# Mutations in a minibinder against YceD

The target is the large ribosomal RNA subunit accumulation protein YceD from Gammaproteobacteria.

Target sequence: MLNDSLPKYFDPRKYAHHESAIEGYLPLNQLKELCAVLASDEGDAFIHLDFRVDEDRRYIATGSLKTVVQVVCQRCMDSVSQELAVDLSLAFVYDEEHAKNIPSDYDPVVMTDGEVILADMVEQEIILALPIVAYHEESGCNPTAVKYASSTDDAPDDEQKPNPFSILANFKPSKS

Starting binder sequence: SYTYEMKKLIEDLKAKGVSKEEAMKEYNAFMYEALDKMPEDPAYNKDLDEADKIALEYFKELNQ

Predicted starting complex, target first:
Amino acid sequence: MLNDSLPKYFDPRKYAHHESAIEGYLPLNQLKELCAVLASDEGDAFIHLDFRVDEDRRYIATGSLKTVVQVVCQRCMDSVSQELAVDLSLAFVYDEEHAKNIPSDYDPVVMTDGEVILADMVEQEIILALPIVAYHEESGCNPTAVKYASSTDDAPDDEQKPNPFSILANFKPSKS
Amino acid sequence: SYTYEMKKLIEDLKAKGVSKEEAMKEYNAFMYEALDKMPEDPAYNKDLDEADKIALEYFKELNQ
């Protein structure tokens, strides 16, 4: 039970009843299904999870997942870095039928014989967090400077960005 | 087996008519001990999985 490195398998029920944590780095090149849709397998994902049993007897983990992945820009077809920072709220269930009964603000994770493969779980969460389509910032394929290119930009804020709105609402609109 | 012992626990709890709060305390004690002492063997994991599913059904009935 030394946690100086990430476990390959873990029993969420034990972690939850002991209120244990998982924290560490997982190399992206171990995540084969993810890497099949990335432009590069270099890099790591950082995972932090705190486990507990909630008031309704659910085995839950909350925490965060952070990584930088390289994906294909759909405008120029070259690599673009995509920074992902995801808040995790996971509920561990015994089968898909139990998954249907979990509140929608949790992501269900099905256990196999009381165990979960950490890499598979992290991989699934990263895949769910990938944008459907990725682009370099607006000057096409210049990495970041362009959106602040200042023609009329004066960037999002200085000048006309009258809103305190989150930059997370980059979709046209309705996705925020 | 964990399945047999969980069923027995639930039958005893129903017979006593315990509150949901007391039932949860007994369930927690059962699971904590089982998870702490369970041998590393897939058969024991499968048995405990089934036991816990039975407990979850019992608690669903208590919430109705």

All structures and binding outcomes described here are computational predictions, and none has been measured.

## Positions along binder helices 2 and 3

Design 1. With N45->M, the binder is predicted to hold the target about as firmly as the starting sequence does. The mutation replaces a small amide on helix 3 with a flexible hydrophobic side chain. Neither version can be placed reliably on the target, and the starting sequence remains the working design, on which the next mutations are made.

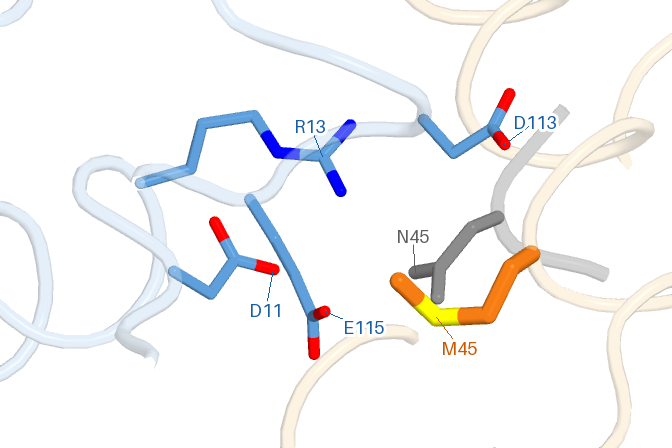
Binder mutation N45->M, with the old side chain in gray, the new one in orange and target residues D11, R13, D113 and E115 in blue. These views use one predicted model apiece and draw its polar contacts as dashes; the description keeps to bonds found in a majority of the models.

Design 2. With L35->W + D49->R, predicted binding comes out about equal to that of the working design. Helix 2 gains a large aromatic ring and a charge on helix 3 is reversed, but the binding mode stays uncertain. Neither mutation is kept.

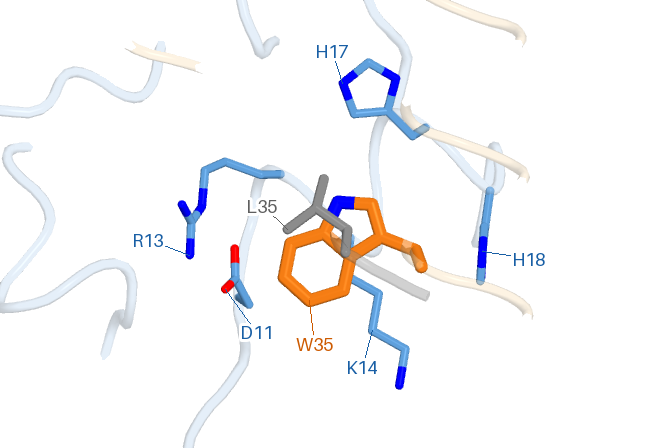
Binder mutation L35->W with target D11, R13, K14, H17 and H18.

Design 3. Once L35->Y + K53->E is introduced, the binder is expected to be neither tighter nor weaker. This pair also combines an aromatic ring on helix 2 with a charge reversal on helix 3. There are still no dependable contacts to interpret, and both mutations are dropped.

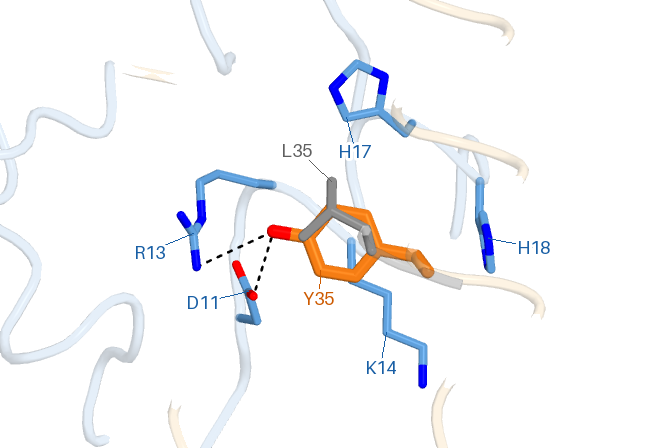
Binder mutation L35->Y with target D11, R13, K14, H17 and H18.

Design 4. With M24->V, the modelled binder holds the target about as firmly as before. A shorter, branched side chain on helix 2 leaves its placement unresolved, so M24 stays.

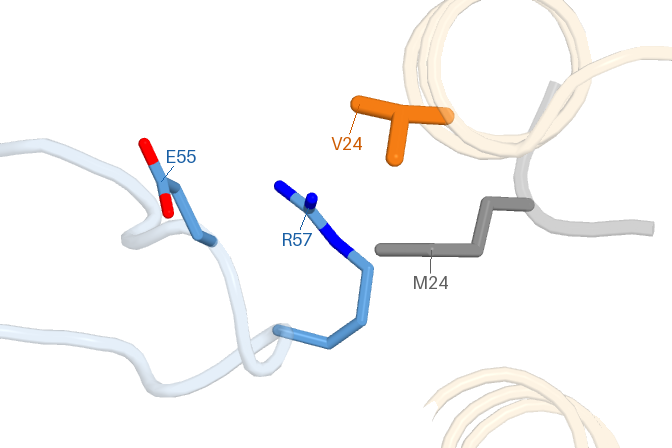
Binder mutation M24->V with target E55 and R57.

Design 5. With D36->Q, computed binding comes out level with the working design. Exchanging an acid on helix 2 for a longer, neutral amide does not produce a well-defined complex, and D36 is retained.

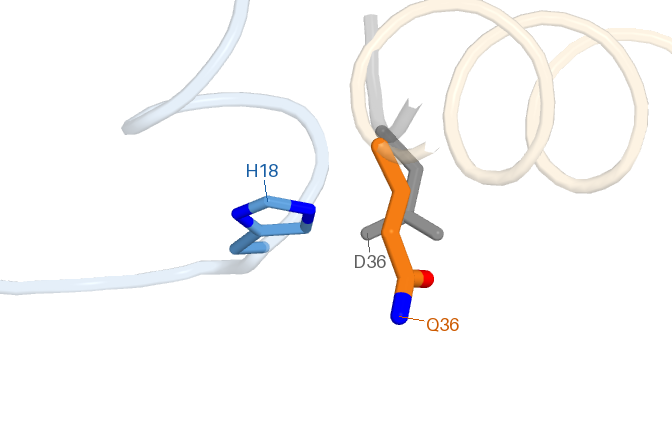
Binder mutation D36->Q with target H18.

## The surface around target H17, R57 and Y94

Design 6. Once Y27->W is introduced, the binder is predicted to bind more tightly. The tyrosine version has no reliable placement, whereas W27, on helix 2, rests against target H17, V53, R57 and Y59. The broader indole may offer these side chains a more suitable nonpolar surface than a ring tipped with a hydroxyl. This becomes the working design.

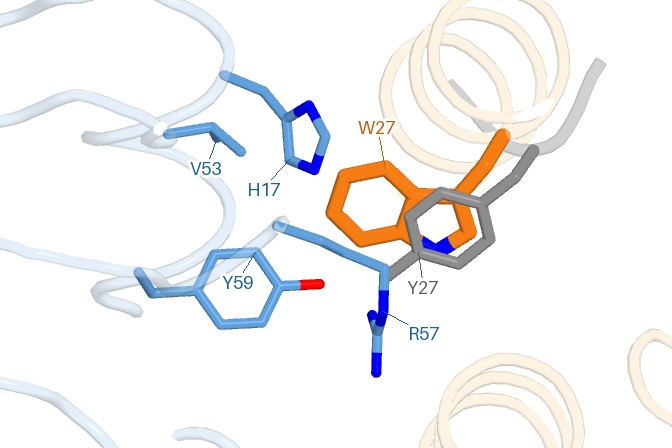
Binder mutation Y27->W with target H17, V53, R57 and Y59.

Design 7. With D49->L + D52->E, the binder is expected to hold the target about as firmly as the working design. On helix 3, D49 forms a salt bridge with target R13 and touches target Y94, but lies near the like charge of target D113. L49 keeps only the Y94 contact. Binder E52 preserves the hydrogen bonds of D52 to target Y59 and Y94, while losing its salt bridge to R57 and its packing against Y94.

Elsewhere, binder K53 and L56 lose contact with target Y94 and H98, respectively. Relief of charge repulsion may offset these losses, although the two mutations cannot be judged separately. Neither is carried forward.

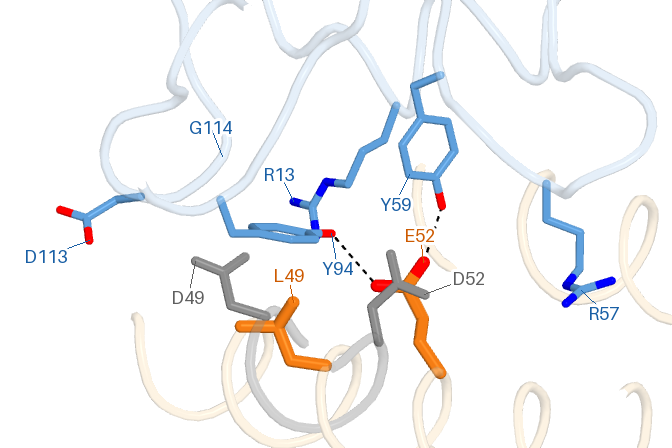
Binder mutations D49->L + D52->E with target R13, R57, Y59, Y94 and D113.

Design 8. With K20->R + L35->D, predicted binding comes out weaker than for the working design. On helix 2, K20 forms a salt bridge with target D56 and L35 lies against target R13 and H17; after the change, the binder no longer docks in a dependable way. Arginine conserves the charge, so replacing a hydrophobic contact with a short carboxylate seems the likelier cause, but this is not tested alone. Both mutations are discarded.

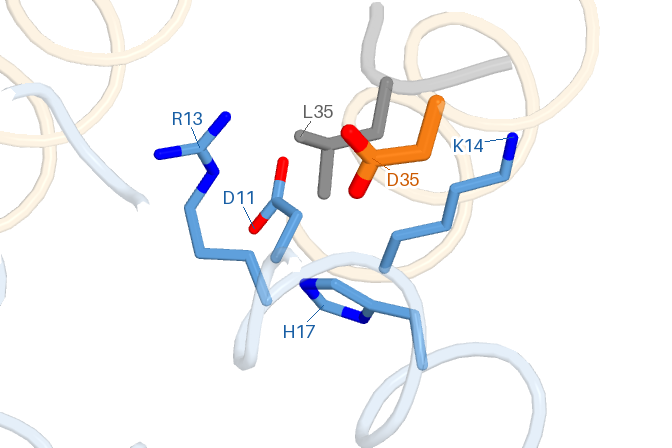
Binder mutation L35->D with target D11, R13, K14 and H17.

Design 9. Once L56->F is introduced, the modelled binder becomes neither tighter nor weaker. The ring on helix 3 keeps the leucine's contacts with target R57 and H98 and also reaches Y94, while binder N45 gains a hydrogen bond to the backbone of target D113. These additions bring no evident benefit, and L56 stays.

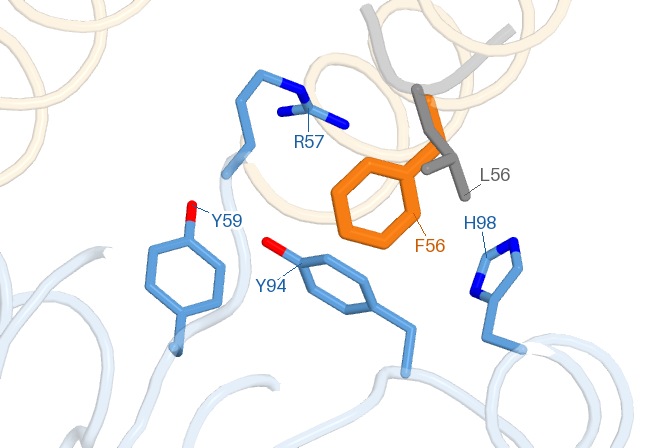
Binder mutation L56->F with target R57, Y59, Y94 and H98.

Design 10. With N28->D, the predicted hold on the target is essentially unchanged. Both side chains sit against target H17 from helix 2, and the aspartate adds a hydrogen bond to it. The cost of partly removing a charged group from water may cancel that gain. N28 is retained.

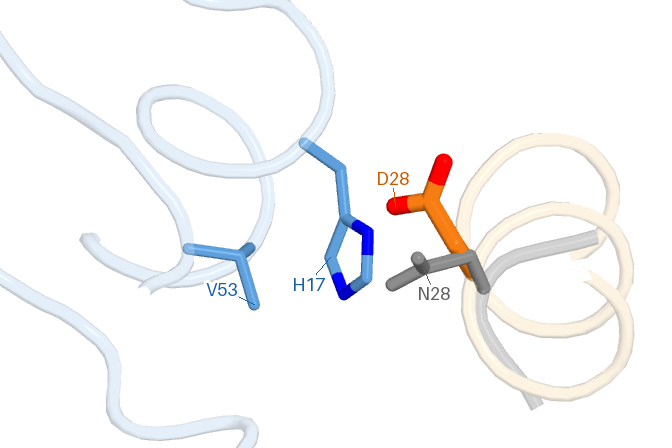
Binder mutation N28->D with target H17 and V53.

Design 11. With D52->N, computed binding comes out weaker than for the working design. Binder D52 forms a salt bridge with target R57, hydrogen bonds to target Y59 and Y94, and lies against the latter; with N52, the binder's placement becomes uncertain. The amide is nearly the same size as the acid, which suggests that the carboxylate matters. Its tolerated replacement by glutamate in design 7 agrees, and hints that accepting hydrogen bonds from the tyrosines is part of its role. D52 stays.

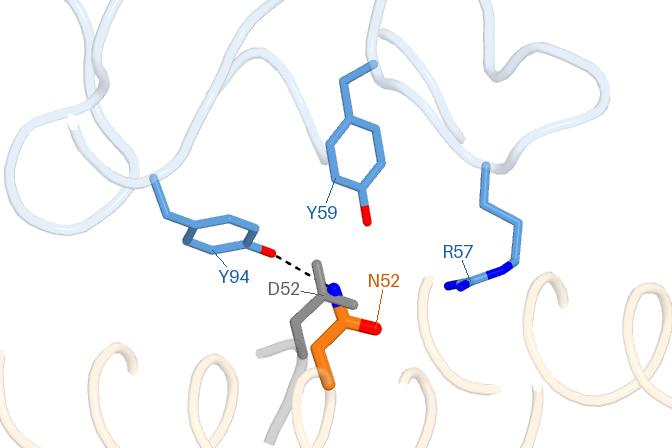
Binder mutation D52->N with target R57, Y59 and Y94.

## The target helix from R13 to H18 and the D113 loop

Design 12. Once N45->Q + D49->N is introduced, the binder is expected to bind more tightly. On helix 3, position 45 exchanges a hydrogen bond to target R13 for contact with target D113. Binder N49 replaces the salt bridge to R13 with a hydrogen bond, still touches target Y94, and no longer puts a negative charge near D113. Removing that repulsion while keeping a polar link to R13 is a plausible explanation, though neither mutation is isolated. Both enter the working design.

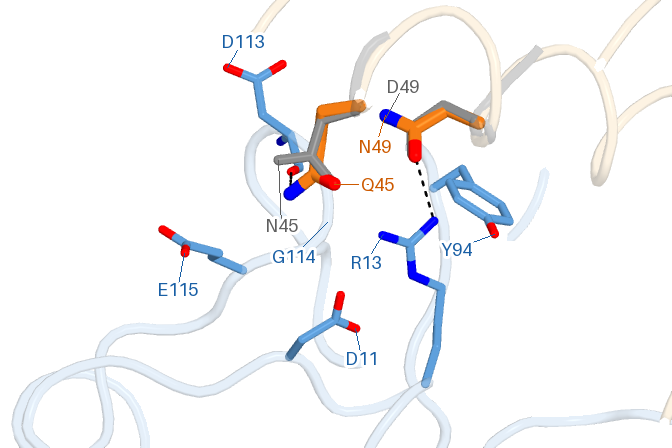
Binder mutations N45->Q + D49->N with target D11, R13, Y94, D113 and E115.

Design 13. With Y32->K, the binder is predicted to hold the target more firmly. On helix 2, Y32 lies against target H17 and H18 and hydrogen bonds to H18. Lysine keeps contact with both histidines but gives up the hydrogen bond, and binder D36 now forms one with H18. A slimmer, flexible side chain may let this part of the helix settle more favorably. K32 is carried forward.

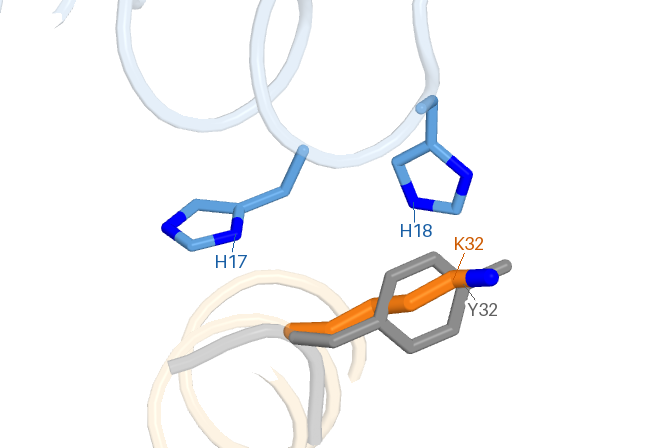
Binder mutation Y32->K with target H17 and H18.

Design 14. With Q45->V, modelled binding comes out about equal to that of the working design. Binder Q45, which now hydrogen bonds to target R13, gives way to a valine touching target D113, and binder M24 gains contact with target E55. The hydrogen bond thus appears replaceable, but Q45 is kept.

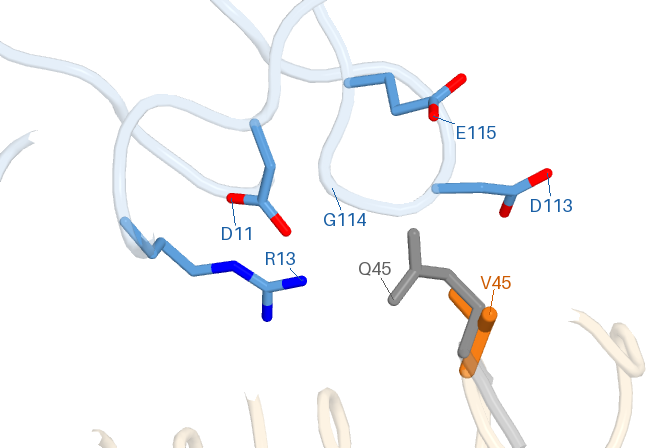
Binder mutation Q45->V with target D11, R13, D113, G114 and E115.

## Target R57 and the surrounding surface

Design 15. Once W27->L is introduced, the binder becomes a far tighter binder in the prediction. W27 touches target H17, V53, R57 and Y59, whereas leucine touches only R57. Around it, binder M24 gains contact with target E55, binder N28 hydrogen bonds to R57, and binder L56 trades target H98 for Y94.

A compact hydrophobic residue may allow both helices to seat better than the bulky indole does. Size alone cannot explain the series, since tryptophan outperforms the smaller tyrosine in an earlier background, so shape and polarity probably contribute. L27 joins the working design.

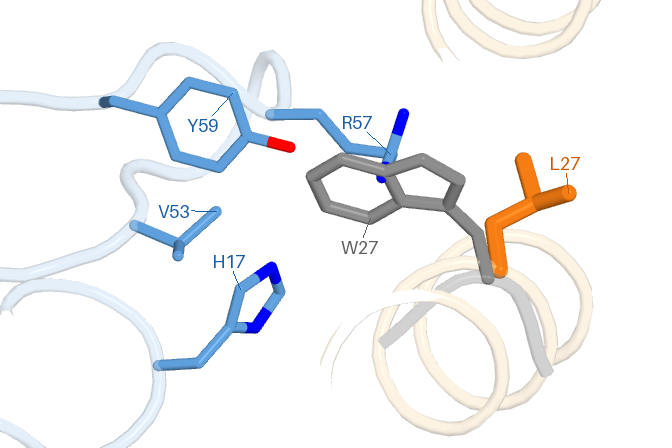
Binder mutation W27->L with target H17, V53, R57 and Y59.

Design 16. With Q45->K + I54->E, the binder is expected to hold the target about as firmly as before. Position 45 trades its hydrogen bond to target R13 for a salt bridge with target E115, possibly an even exchange. Position 54, also on helix 3, makes no persistent target contact with either side chain. Neither mutation is adopted.

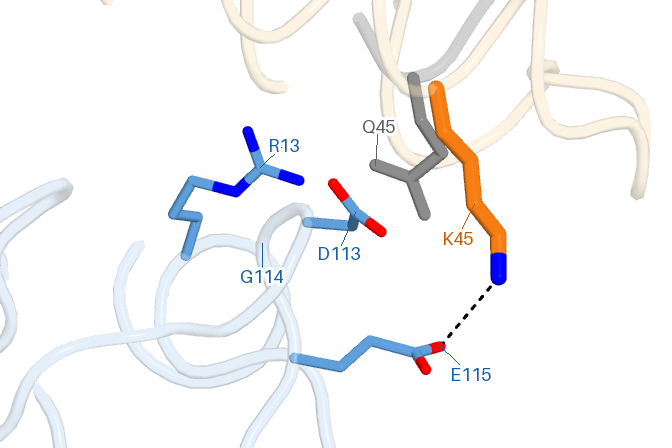
Binder mutation Q45->K with target R13, D113, G114 and E115.

Design 17. With K53->M, predicted binding comes out on a par with the working design. Methionine on helix 3 keeps the contact with target Y94 and adds one with H98. The aliphatic part of lysine may already supply the useful packing, and K53 remains.

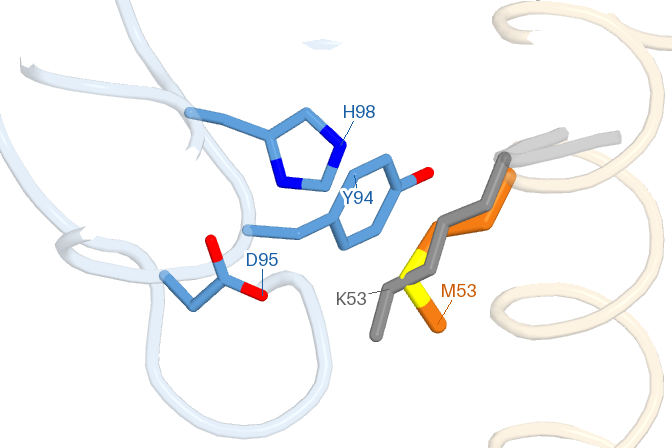
Binder mutation K53->M with target Y94, D95 and H98.

Design 18. Once K32->R is introduced, the modelled binder is neither tighter nor weaker. Arginine keeps the contact with target H17 but loses that with H18, suggesting that either long, basic side chain serves here. K32 is retained.

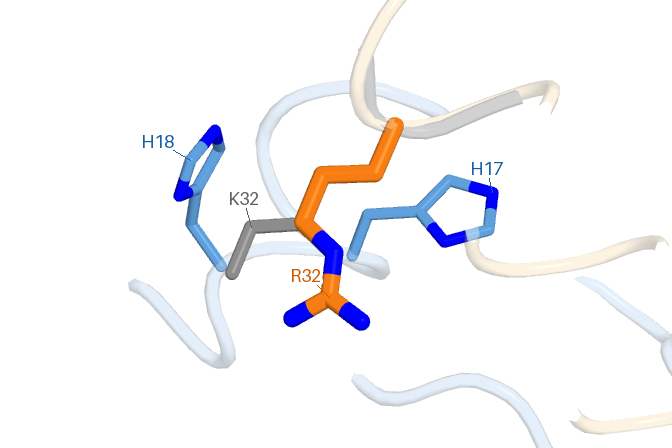
Binder mutation K32->R with target H17 and H18.

## The interface as a whole

Design 15 is the best overall. It carries Y27->L + Y32->K + N45->Q + D49->N, has a confidently modelled interface, and is predicted to bind far more strongly than the starting sequence.

Final binder sequence: SYTYEMKKLIEDLKAKGVSKEEAMKELNAFMKEALDKMPEDPAYQKDLNEADKIALEYFKELNQ

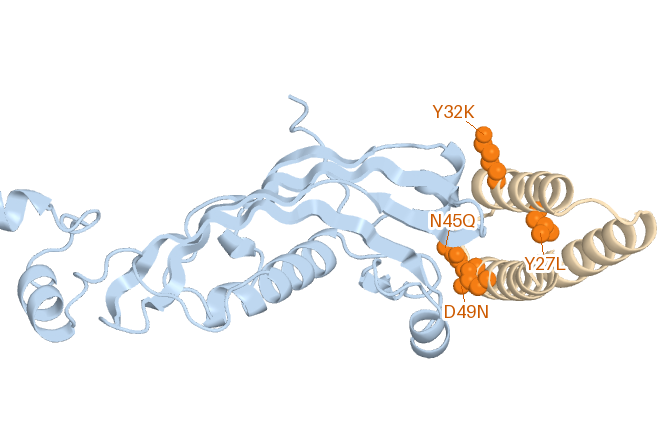
The whole final complex, with the target in pale blue, the binder in pale orange and the side chains that differ from the start as orange spheres.

The predictions favor a binder whose helices 2 and 3 both engage target R57. The clearest preferences are a compact hydrophobic side chain at binder position 27 and a carboxylate at position 52, facing target R57, Y59 and Y94. Binder M24, N28, L56 and F59 also contact R57, while binder N63 hydrogen bonds to target D56.

Against target H17 and H18, a flexible basic residue at binder position 32 is favored over tyrosine, with binder M31, L35 and D36 completing the contact along that target helix. Near target R13 and D113, the favored combination is binder Q45 and N49, neutral amides that hydrogen bond to the arginine without repelling the aspartate. Position 45 also accepts valine or lysine.

The predictions argue against neutralizing binder position 52, keeping an aromatic ring at 27 and, less certainly, placing an acid at 35. Extra contacts from D28, M53 or F56 bring no clear predicted gain, so a side chain's fit with its neighbors appears to matter more than how much of the target it touches.